User: The target is methylated-DNA--[protein]-cysteine S-methyltransferase, a DNA repair protein, and the binder is an antibody Fv.

Target sequence: MKIKIIKKTPFGQMAVIWFISCDSPRICRILLSKPEWDAEDQAFDIYPNLQVTSSEEIDGVATAIKSFLEGENVIFSLENVALEQCSSFQKSVLLAEYQIPRGSISTYQLIARHLGVEKGARAVGNALATNPFPIIIPCHRAIRSDGTIGGFQGGIGMKKALLKKEGIYFDQRGRILSPRFYYEKEICGNV

Starting Fv: VH: QVQLQQWGAGLLKPSETLSLTCAVYGGSLDFSTLSWIRQPPGKGLEWIGEIFNYGILTYNPSLKSRVTMSVDTSKNQFSLKVSSVTAADTAVYFCARLDLLKLSDYVWGKGTTVTVSS VL: QSVLTQPPSASGTPGQRVSISCSGSSSNIGINVVWWYQQLPGTAPKLLIFNDKKRPSGVPDRFSGSKSGTSASLAISGLRSEDEADYYCAAWDNSTHAWVFGTGTKVTVL

Structure prediction before any mutation:
Amino acid sequence: MKIKIIKKTPFGQMAVIWFISCDSPRICRILLSKPEWDAEDQAFDIYPNLQVTSSEEIDGVATAIKSFLEGENVIFSLENVALEQCSSFQKSVLLAEYQIPRGSISTYQLIARHLGVEKGARAVGNALATNPFPIIIPCHRAIRSDGTIGGFQGGIGMKKALLKKEGIYFDQRGRILSPRFYYEKEICGNV
Amino acid sequence: QVQLQQWGAGLLKPSETLSLTCAVYGGSLDFSTLSWIRQPPGKGLEWIGEIFNYGILTYNPSLKSRVTMSVDTSKNQFSLKVSSVTAADTAVYFCARLDLLKLSDYVWGKGTTVTVSS
Amino acid sequence: QSVLTQPPSASGTPGQRVSISCSGSSSNIGINVVWWYQQLPGTAPKLLIFNDKKRPSGVPDRFSGSKSGTSASLAISGLRSEDEADYYCAAWDNSTHAWVFGTGTKVTVL
């Protein structure tokens, strides 16, 4: 296992955990700094034998992550993302989340309904809470159906800040100010 | 590399249903956004809708009531239907495939000219 | 109904720099990435720029994209006769929940 450390982002350190498979770099995890626990320390706590190294492809992804965190518009390629490590359900949730454009949000319940899992809001929330690829797959763009923010791997403060950079604001009670949720009023459903 | 071949009826009467099919050769439908875009004569491009990774459908709201898209995974094909056509639906219709694994791989079909008689 | 506004035409002589503007709003270009397409006469569009400024493999570095506020620009430096085409910008629009294309710019090489 290899690690690329992204220093000096507006949200502290980020870490990209990756490996080589079939001559291609594969990202298996992105770690976000938390209050009092930076991403590098998390990484070495989870992966005791990391080699500190990078590649041209991983440097490109790291630069894109930093640019995104600085507020630039970025769409991430999934080429280097090891989605094959995810369960079939988590993969479907992550891809539905990936579809949500910058400046839009959805709810765990709407995502579950879109995937054909009527009572699956908690399962969707759990799949997003364990998302190995935050930022690349923007799990900060999903909230609770009652309009409250929900959790985030980088902490609720980071989630609010990311959403604010995307033009999504909260009222004084902590509820999202959004006139419409992504996946709302879907008529035809899935193919 | 990846190639798209598209076909369907090119001449329609008002109120008929436009039906187009697009086949993907040399690539999977996996990790793809499959799109339909149209271009009226001498005009710009209009997005009709997209199919994200087999099943997430998004339609242009201005067309949504009349548009249906589908995927046939056994044939590696996707299709467009537009009901109740009028002369305003006269255009060249393109299918397109975006590879989510490599965003630079965005391939368009050659287009199908559809004319709705007045 | 949302469209991105482009000048209808632009021209230059071989070797010159041509710029194409794309004017949008806070609901599209202001928050979402811009894509650029080249459409040669009688052909389908081809991706030229994605993520505001990234070039696909095989696109010459004389093509460059930029964005400021609710506007984007495509620049063609070292203009060549094969650059004579229609150019379209595109972005996702959060208010209409649709992709919107620019009105198109015909580039003529004099």
């Amino acid at each position: 296992m290899k690690i690329k450390i992204i220093k000096k982002t507006p949200f502290g350190q980020m870490a990209v955990i990756w490996f080589i498979s079939c001559d291609s770099p594969r990202i298996c995890r992105i770690l976000l700094s938390k209050p009092e626990w930076d991403a590098e320390d998390q990484a070495f706590d989870i992966y005791p034998n990391l080699q500190v190294t990078s590649s041209e492809e991983i440097d490109g992804v790291a630069t894109a992550i930093k640019s995104f965190l600085e507020g630039e518009n970025v769409i991430f390629s999934l080429e280097n993302v090891a989605l094959e490590q995810c369960s079939s359900f988590q993969k479907s949730v992550l891809l539905a989340e990936y579809q949500i454009p910058r400046g839009s949000i959805s709810t765990y319940q709407l995502i579950a309904r879109h995937l054909g899992v009527e009572k699956g809001a908690r399962a969707v929330g759990n799949a997003l809470a364990t998302n190995p690829f935050p930022i690349i797959i923007p799990c900060h763009r999903a909230i609770r159906s009652d309009g409250t923010i929900g959790g985030f791997q980088g902490g609720i403060g980071m989630k609010k800040a990311l959403l604010k950079k995307e033009g999504i604001y909260f009222d004084q009670r902590g509820r999202i100010l959004s006139p419409r949720f992504y996946y709302e009023k879907e008529i035809c459903g899935n193919v | 590399q990846v190639q798209l071949q598209q076909w369907g009826a090119g001449l329609l009467k008002p109120s008929e249903t436009l039906s187009l099919t697009c086949a993907v050769y040399g690539g999977s439908l996996d990790f793809s956004t499959l799109s339909w875009i149209r271009q009226p004569p001498g005009k710009g491009l209009e997005w009709i809708g997209e199919i994200f990774n087999y099943g997430i459908l998004t339609y242009n709201p201005s067309l949504k009531s009349r548009v249906t898209m589908s995927v046939d995974t056994s044939k590696n094909q996707f299709s467009l239907k537009v009901s109740s056509v009028t002369a305003a639906d006269t255009a060249v219709y393109f299918c397109a495939r975006l590879d989510l694994l490599k965003l630079s791989d965005y391939v368009w079909g050659k287009g199908t000219t559809v004319t709705v008689s007045s | 109904q949302s469209v991105l506004t482009q000048p209808p035409s632009a021209s230059g002589t071989p070797g010159q720099r041509v710029s194409i503007s794309c004017s949008g709003s806070s609901s599209n270009i202001g928050i979402n990435v811009v894509w650029w397409y080249q459409q040669l006469p009688g052909t389908a569009p081809k991706l030229l720029i994605f993520n505001d400024k990234k070039r696909p493999s095989g696109v010459p570095d004389r093509f460059s994209g930029s964005k400021s506020g609710t506007s984007a620009s495509l620049a063609i430096s070292g203009l060549r006769s094969e650059d004579e085409a229609d150019y379209y910008c595109a972005a996702w629009d959060n208010s209409t929940h649709a992709w919107v294309f620019g009105t198109g710019t015909k580039v003529t090489v004099l």

Where is the site?

Advisor: It spans helical target residues, including L95, Q99 and H114, and loops around N73 to E79, P101 to S104 and the C-terminal tail. Numbering runs sequentially along each chain, without an antibody scheme. All structures and binding outcomes here are computed, so experiments might show something different.

User: In the first round, is heavy L103Q an upgrade over the starting design?

Advisor: No, it's a large predicted downgrade. Heavy L103, in CDR-H3, rests against target I75 and S77, and with glutamine no reliable pose emerges. A polar amide probably suits the greasy I75 poorly. The start remains the parent, the best design so far.

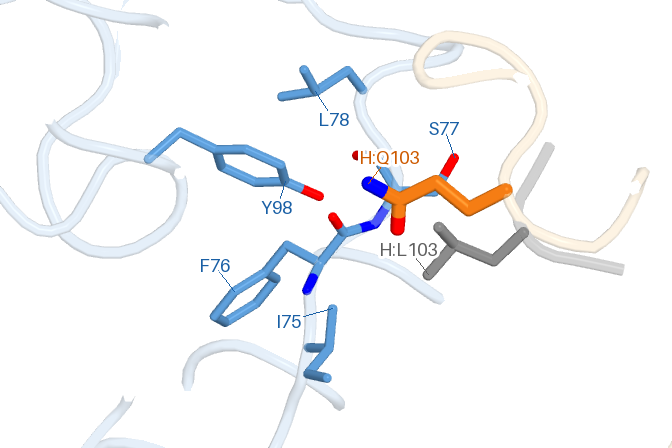
Heavy L103Q is overlaid on the parent's pose near target I75 and S77, with the old side chain gray, the new one orange and target residues blue. These views use one predicted model apiece and draw its polar contacts as dashes; a bond that most other predictions lack is treated as absent in the text.

User: If we swap in heavy I56P, does the binder hold on any differently?

Advisor: Yes, it is predicted to lose much of its hold, so the parent stays. Heavy I56, in CDR-H2, contacts target A96, H114 and Y183, while the variant cannot be placed with confidence. Proline restricts the backbone and may distort this loop.

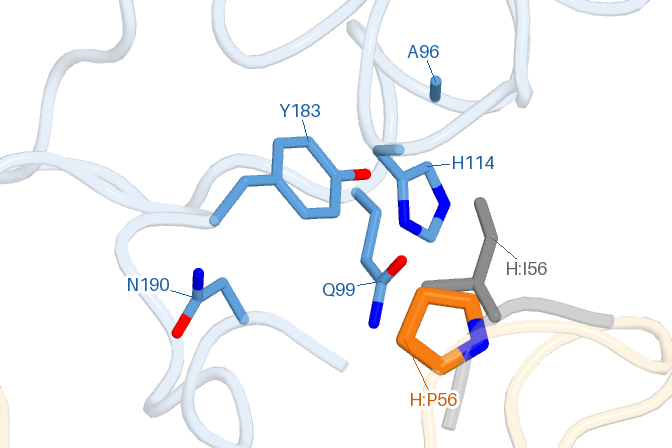
Heavy I56P is shown with target A96, H114 and Y183.

User: What does heavy T58I do to affinity?

Advisor: It raises predicted affinity, and this variant becomes the parent. Threonine at this CDR-H2 position grazes target Y182, and isoleucine also brushes Q99 and E186. Elsewhere, light H97 gains a hydrogen bond to target R180, while the heavy L101 backbone loses one to target S77. These small shifts don't clearly explain the gain.

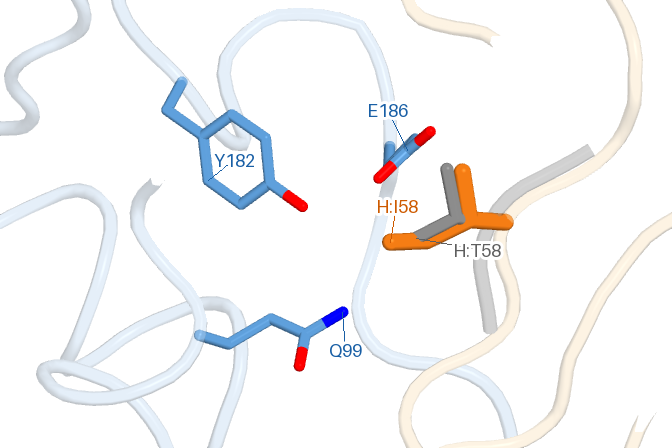
Heavy T58I is shown with target Q99, Y182 and E186.

User: Explain whether heavy I56P gains or loses affinity on this new parent.

Advisor: It loses a great deal of predicted affinity and is dropped. Here heavy I56 lies against target A96 and H114, and proline again leaves the pose uncertain, consistent with a backbone problem.

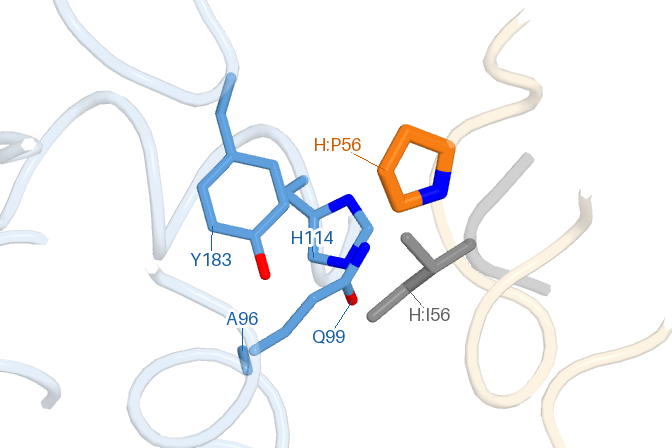
Heavy I56P is shown with target A96, Q99 and H114.

User: Does light W92A outperform the parent at binding?

Advisor: No, it is predicted to underperform badly, and the parent stays. Light W92, in CDR-L3, sits against target P101, whereas alanine yields no dependable pose. Aromatic rings pair well with proline, and a methyl group probably cannot replace that surface.

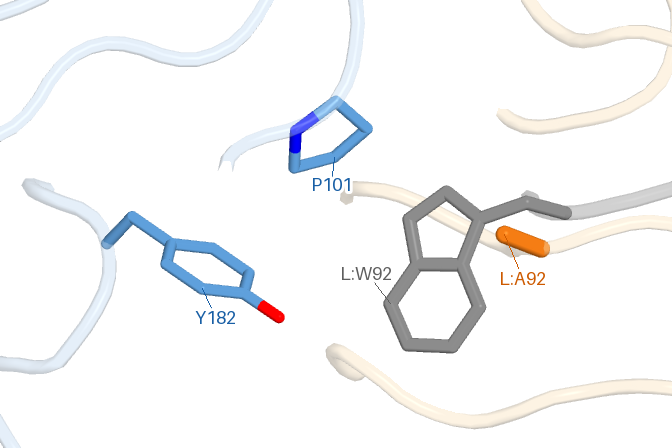
Light W92A is shown with target P101 and Y182.

User: Is heavy F31Y an upgrade?

Advisor: Yes, it's a predicted upgrade and is carried forward. In CDR-H1, phenylalanine touches target L83, K91 and L95, and tyrosine keeps both leucines. Elsewhere, heavy L57 gains a backbone hydrogen bond with target G189 and heavy I58 meets target C188, while light H97 lets go of target R180. The ring preserves hydrophobic packing, but the benefit may come from the rearranged tail contacts.

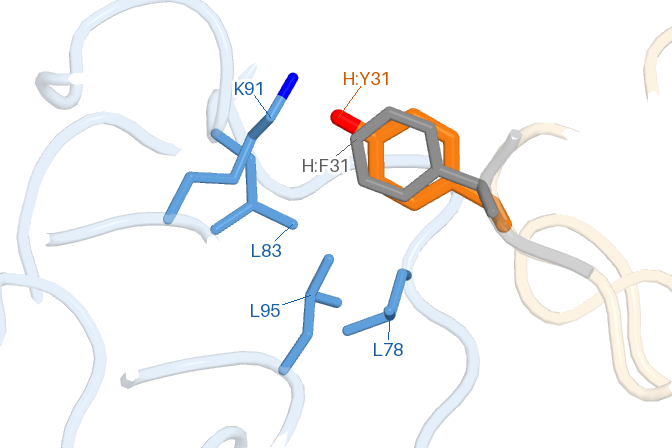
Heavy F31Y is shown with target L83, K91 and L95.

User: With heavy I58K swapped in, does the hold change?

Advisor: Not really; predicted binding is about the same, so isoleucine stays. Its packing against target C188 gives way to lysine's hydrogen bonds with target Q99 and Y182, apparently an even trade. Both residues are longer than threonine, so reach may matter more than hydrophobicity.

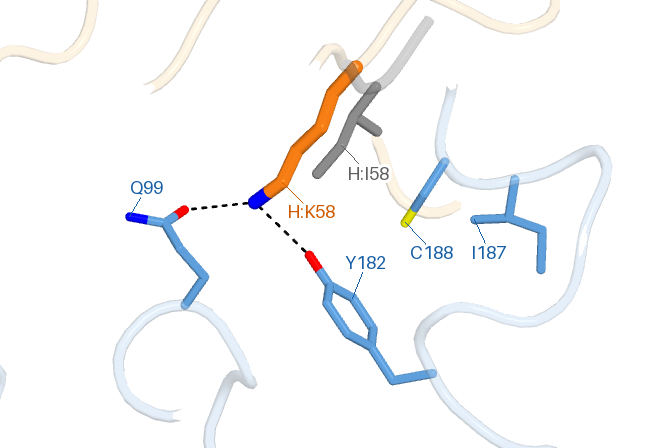
Heavy I58K is shown with target Q99, Y182 and C188.

User: What does light N32Y do to affinity?

Advisor: It reduces predicted affinity and is not kept. Light N32, in CDR-L1, only skims target N73, P101 and R102, while tyrosine presses against target I75 and P101. Other contacts form too, but neighbouring light I31 loses its backbone hydrogen bond to target N73 and its packing with target R102. The added bulk may unseat that neighbour.

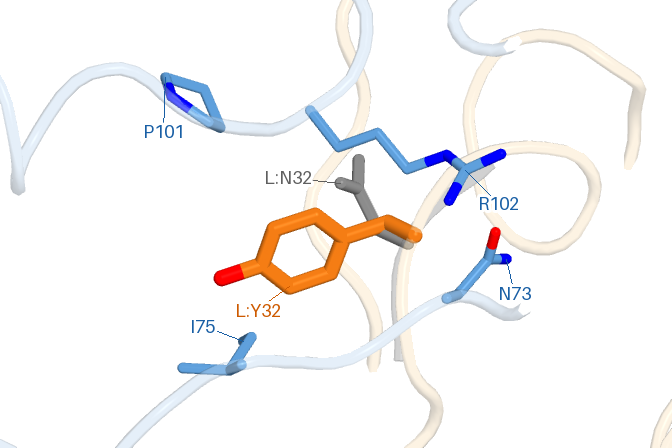
Light N32Y is shown with target N73, I75, P101 and R102.

User: Does light N51P gain or lose affinity in this round?

Advisor: It loses heavily in the predictions, so the parent stands. Light N51, in CDR-L2, lies against target I75 and hydrogen bonds to its backbone. Proline makes no steady contact. Although light F50 now reaches target I75, the backbone bonds from heavy L57 to target G189 and heavy L101 to target E79 disappear. Losing the amide, or stiffening the loop, seems to disturb the wider interface.

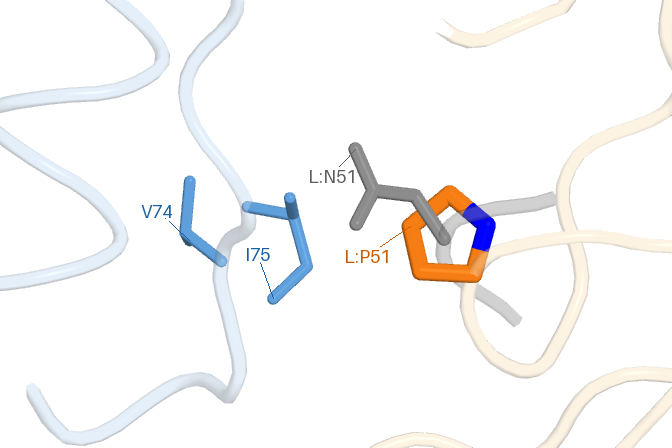
Light N51P is shown with target V74 and I75.

User: Does light V33N outperform the parent?

Advisor: No, its computed binding is far weaker, and valine stays. Light V33, in CDR-L1, nestles against target N73 and I75, and the variant has no trustworthy pose. As with heavy L103Q, replacing a hydrophobic side chain beside target I75 with an amide appears costly.

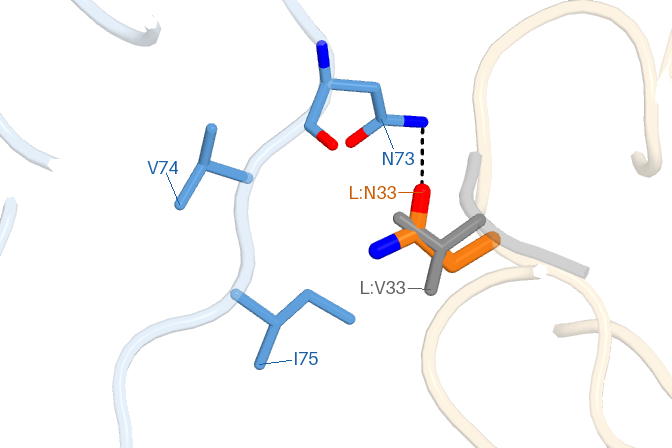
Light V33N is shown with target N73, V74 and I75.

User: Is light N94D an upgrade?

Advisor: No, it's a steep predicted downgrade and is discarded. Light N94, in CDR-L3, hydrogen bonds to the backbone of target R102, while the aspartate variant's placement is uncertain. Aspartate has a similar shape but is charged and lacks the amide donor, which this bond may need.

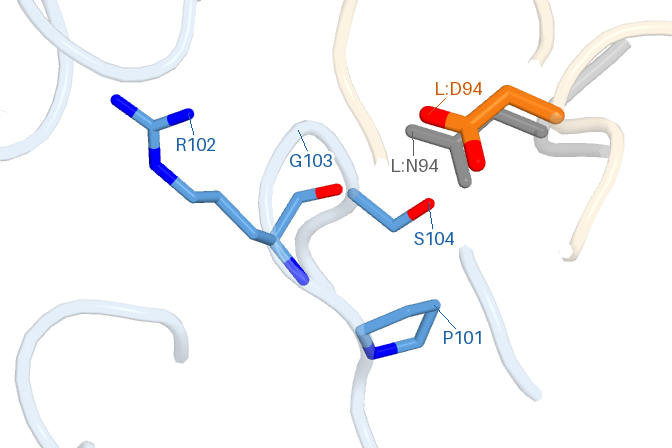
Light N94D is overlaid on the parent's pose near target P101, R102 and G103.

User: If we swap in light H97L, does the binder hold on differently?

Advisor: Yes, its modelled hold is much weaker, so histidine stays. In the parent, this CDR-L3 residue touches target I187. Leucine meets target Q85 in a different pose altogether, so the loss is hard to assign to a single contact.

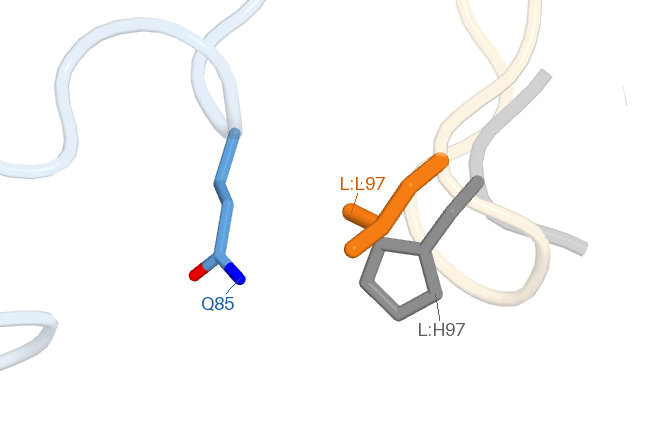
Light H97L is shown near target Q85, with the parent overlaid on the new pose.

User: What does heavy N53S do to affinity?

Advisor: It leaves predicted affinity about where it is, and the parent is unchanged. Either residue at this CDR-H2 position only grazes target L95, which may explain the tolerance. Heavy Y54 picks up a contact with target S92 without clear benefit.

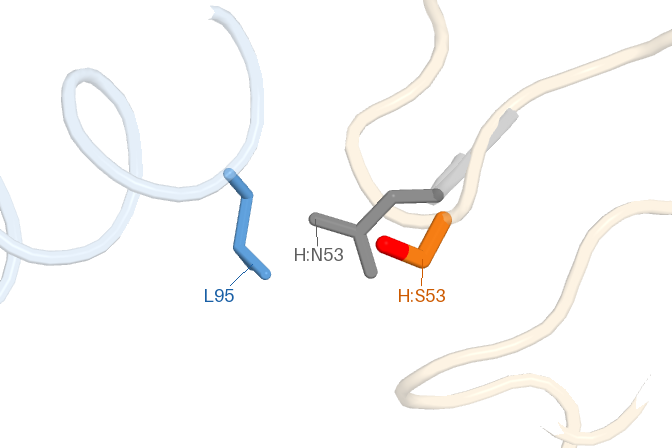
Heavy N53S is shown with target L95.

User: Explain whether light G30Y gains or loses affinity.

Advisor: Neither; predicted affinity is roughly conserved, and glycine stays. Light G30, in CDR-L1, brushes target N73, and tyrosine hydrogen bonds to it through its own backbone. Light V33 gains contact with target V74, while heavy I58 loses target C188. The ring itself seems to add little.

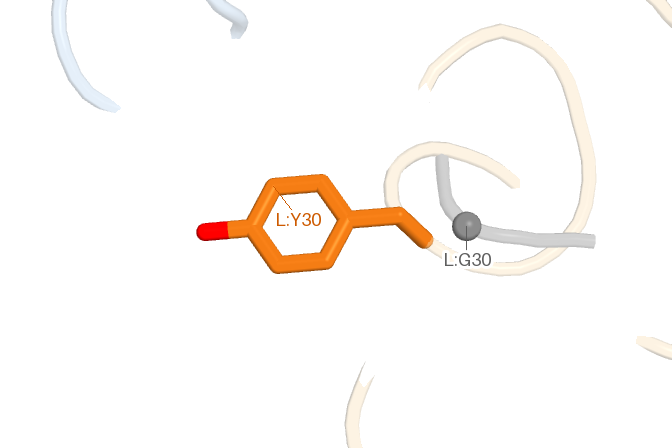
Light G30Y is shown with no target residue close enough to draw.

User: Does heavy I56G outperform the parent?

Advisor: Yes, it is predicted to outperform it by a wide margin and becomes the parent. Isoleucine contacts target Q99, H114 and Y183, whereas glycine only skims H114, G189 and N190. However, heavy F52 now settles against target H114 and Y183, and heavy N53 against target L95. Glycine probably gives the loop room and flexibility to seat these neighbours, which rigid proline would not.

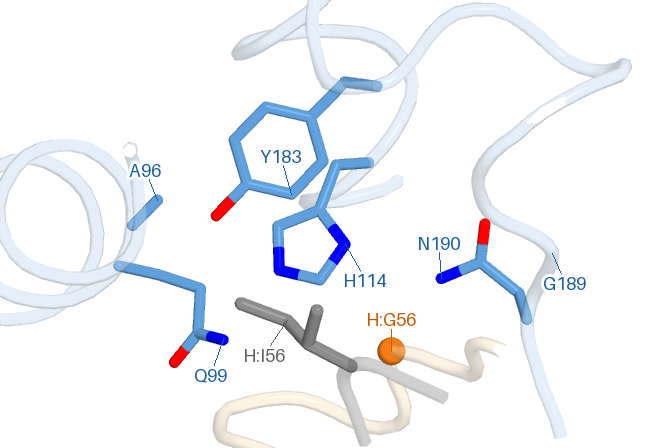
Heavy I56G is shown with target Q99, H114, Y183, G189 and N190.

User: Which design ranks best overall?

Advisor: The one with the heavy mutations F31Y, I56G and T58I and an unchanged light chain. It is predicted to bind far better than the start, with a confidently modelled interface.

Its sequence: VH: QVQLQQWGAGLLKPSETLSLTCAVYGGSLDYSTLSWIRQPPGKGLEWIGEIFNYGGLIYNPSLKSRVTMSVDTSKNQFSLKVSSVTAADTAVYFCARLDLLKLSDYVWGKGTTVTVSS VL: QSVLTQPPSASGTPGQRVSISCSGSSSNIGINVVWWYQQLPGTAPKLLIFNDKKRPSGVPDRFSGSKSGTSASLAISGLRSEDEADYYCAAWDNSTHAWVFGTGTKVTVL

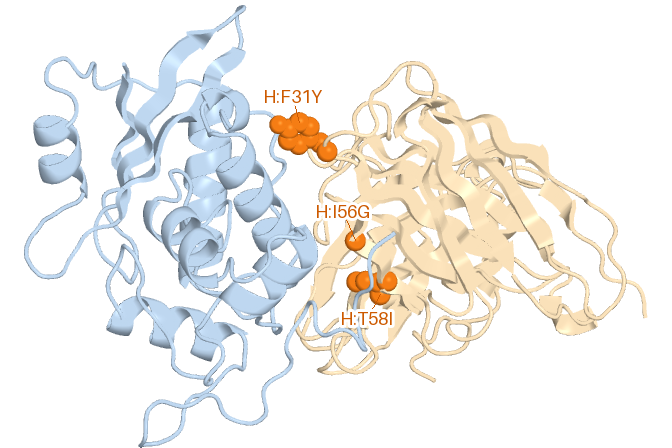
The whole final complex is shown with the target pale blue, the binder pale orange and the side chains that differ from the start as orange spheres.

User: What does this target want from a binder?

Advisor: The predictions favor hydrophobic heavy L103 and light V33 around target I75, and aromatic light W92 against target P101. They favor neutral amides at light N51 and N94, bonding to the backbones of target I75 and R102, and histidine over leucine at light 97.

On the heavy chain, they favor tyrosine at 31 beside target L83 and L95, glycine at 56 with heavy F52 against target H114 and Y183, and isoleucine or lysine at 58. Backbone hydrogen bonds also tie CDR-H3 to target L78 and E79, and CDR-H2 to the tail. Heavy 53 and light 30 tolerate the mutations tried.

They disfavor proline at heavy 56 or light 51, amides replacing the hydrophobic residues around target I75, alanine at light 92, a negative charge at light 94 and a bulky ring at light 32.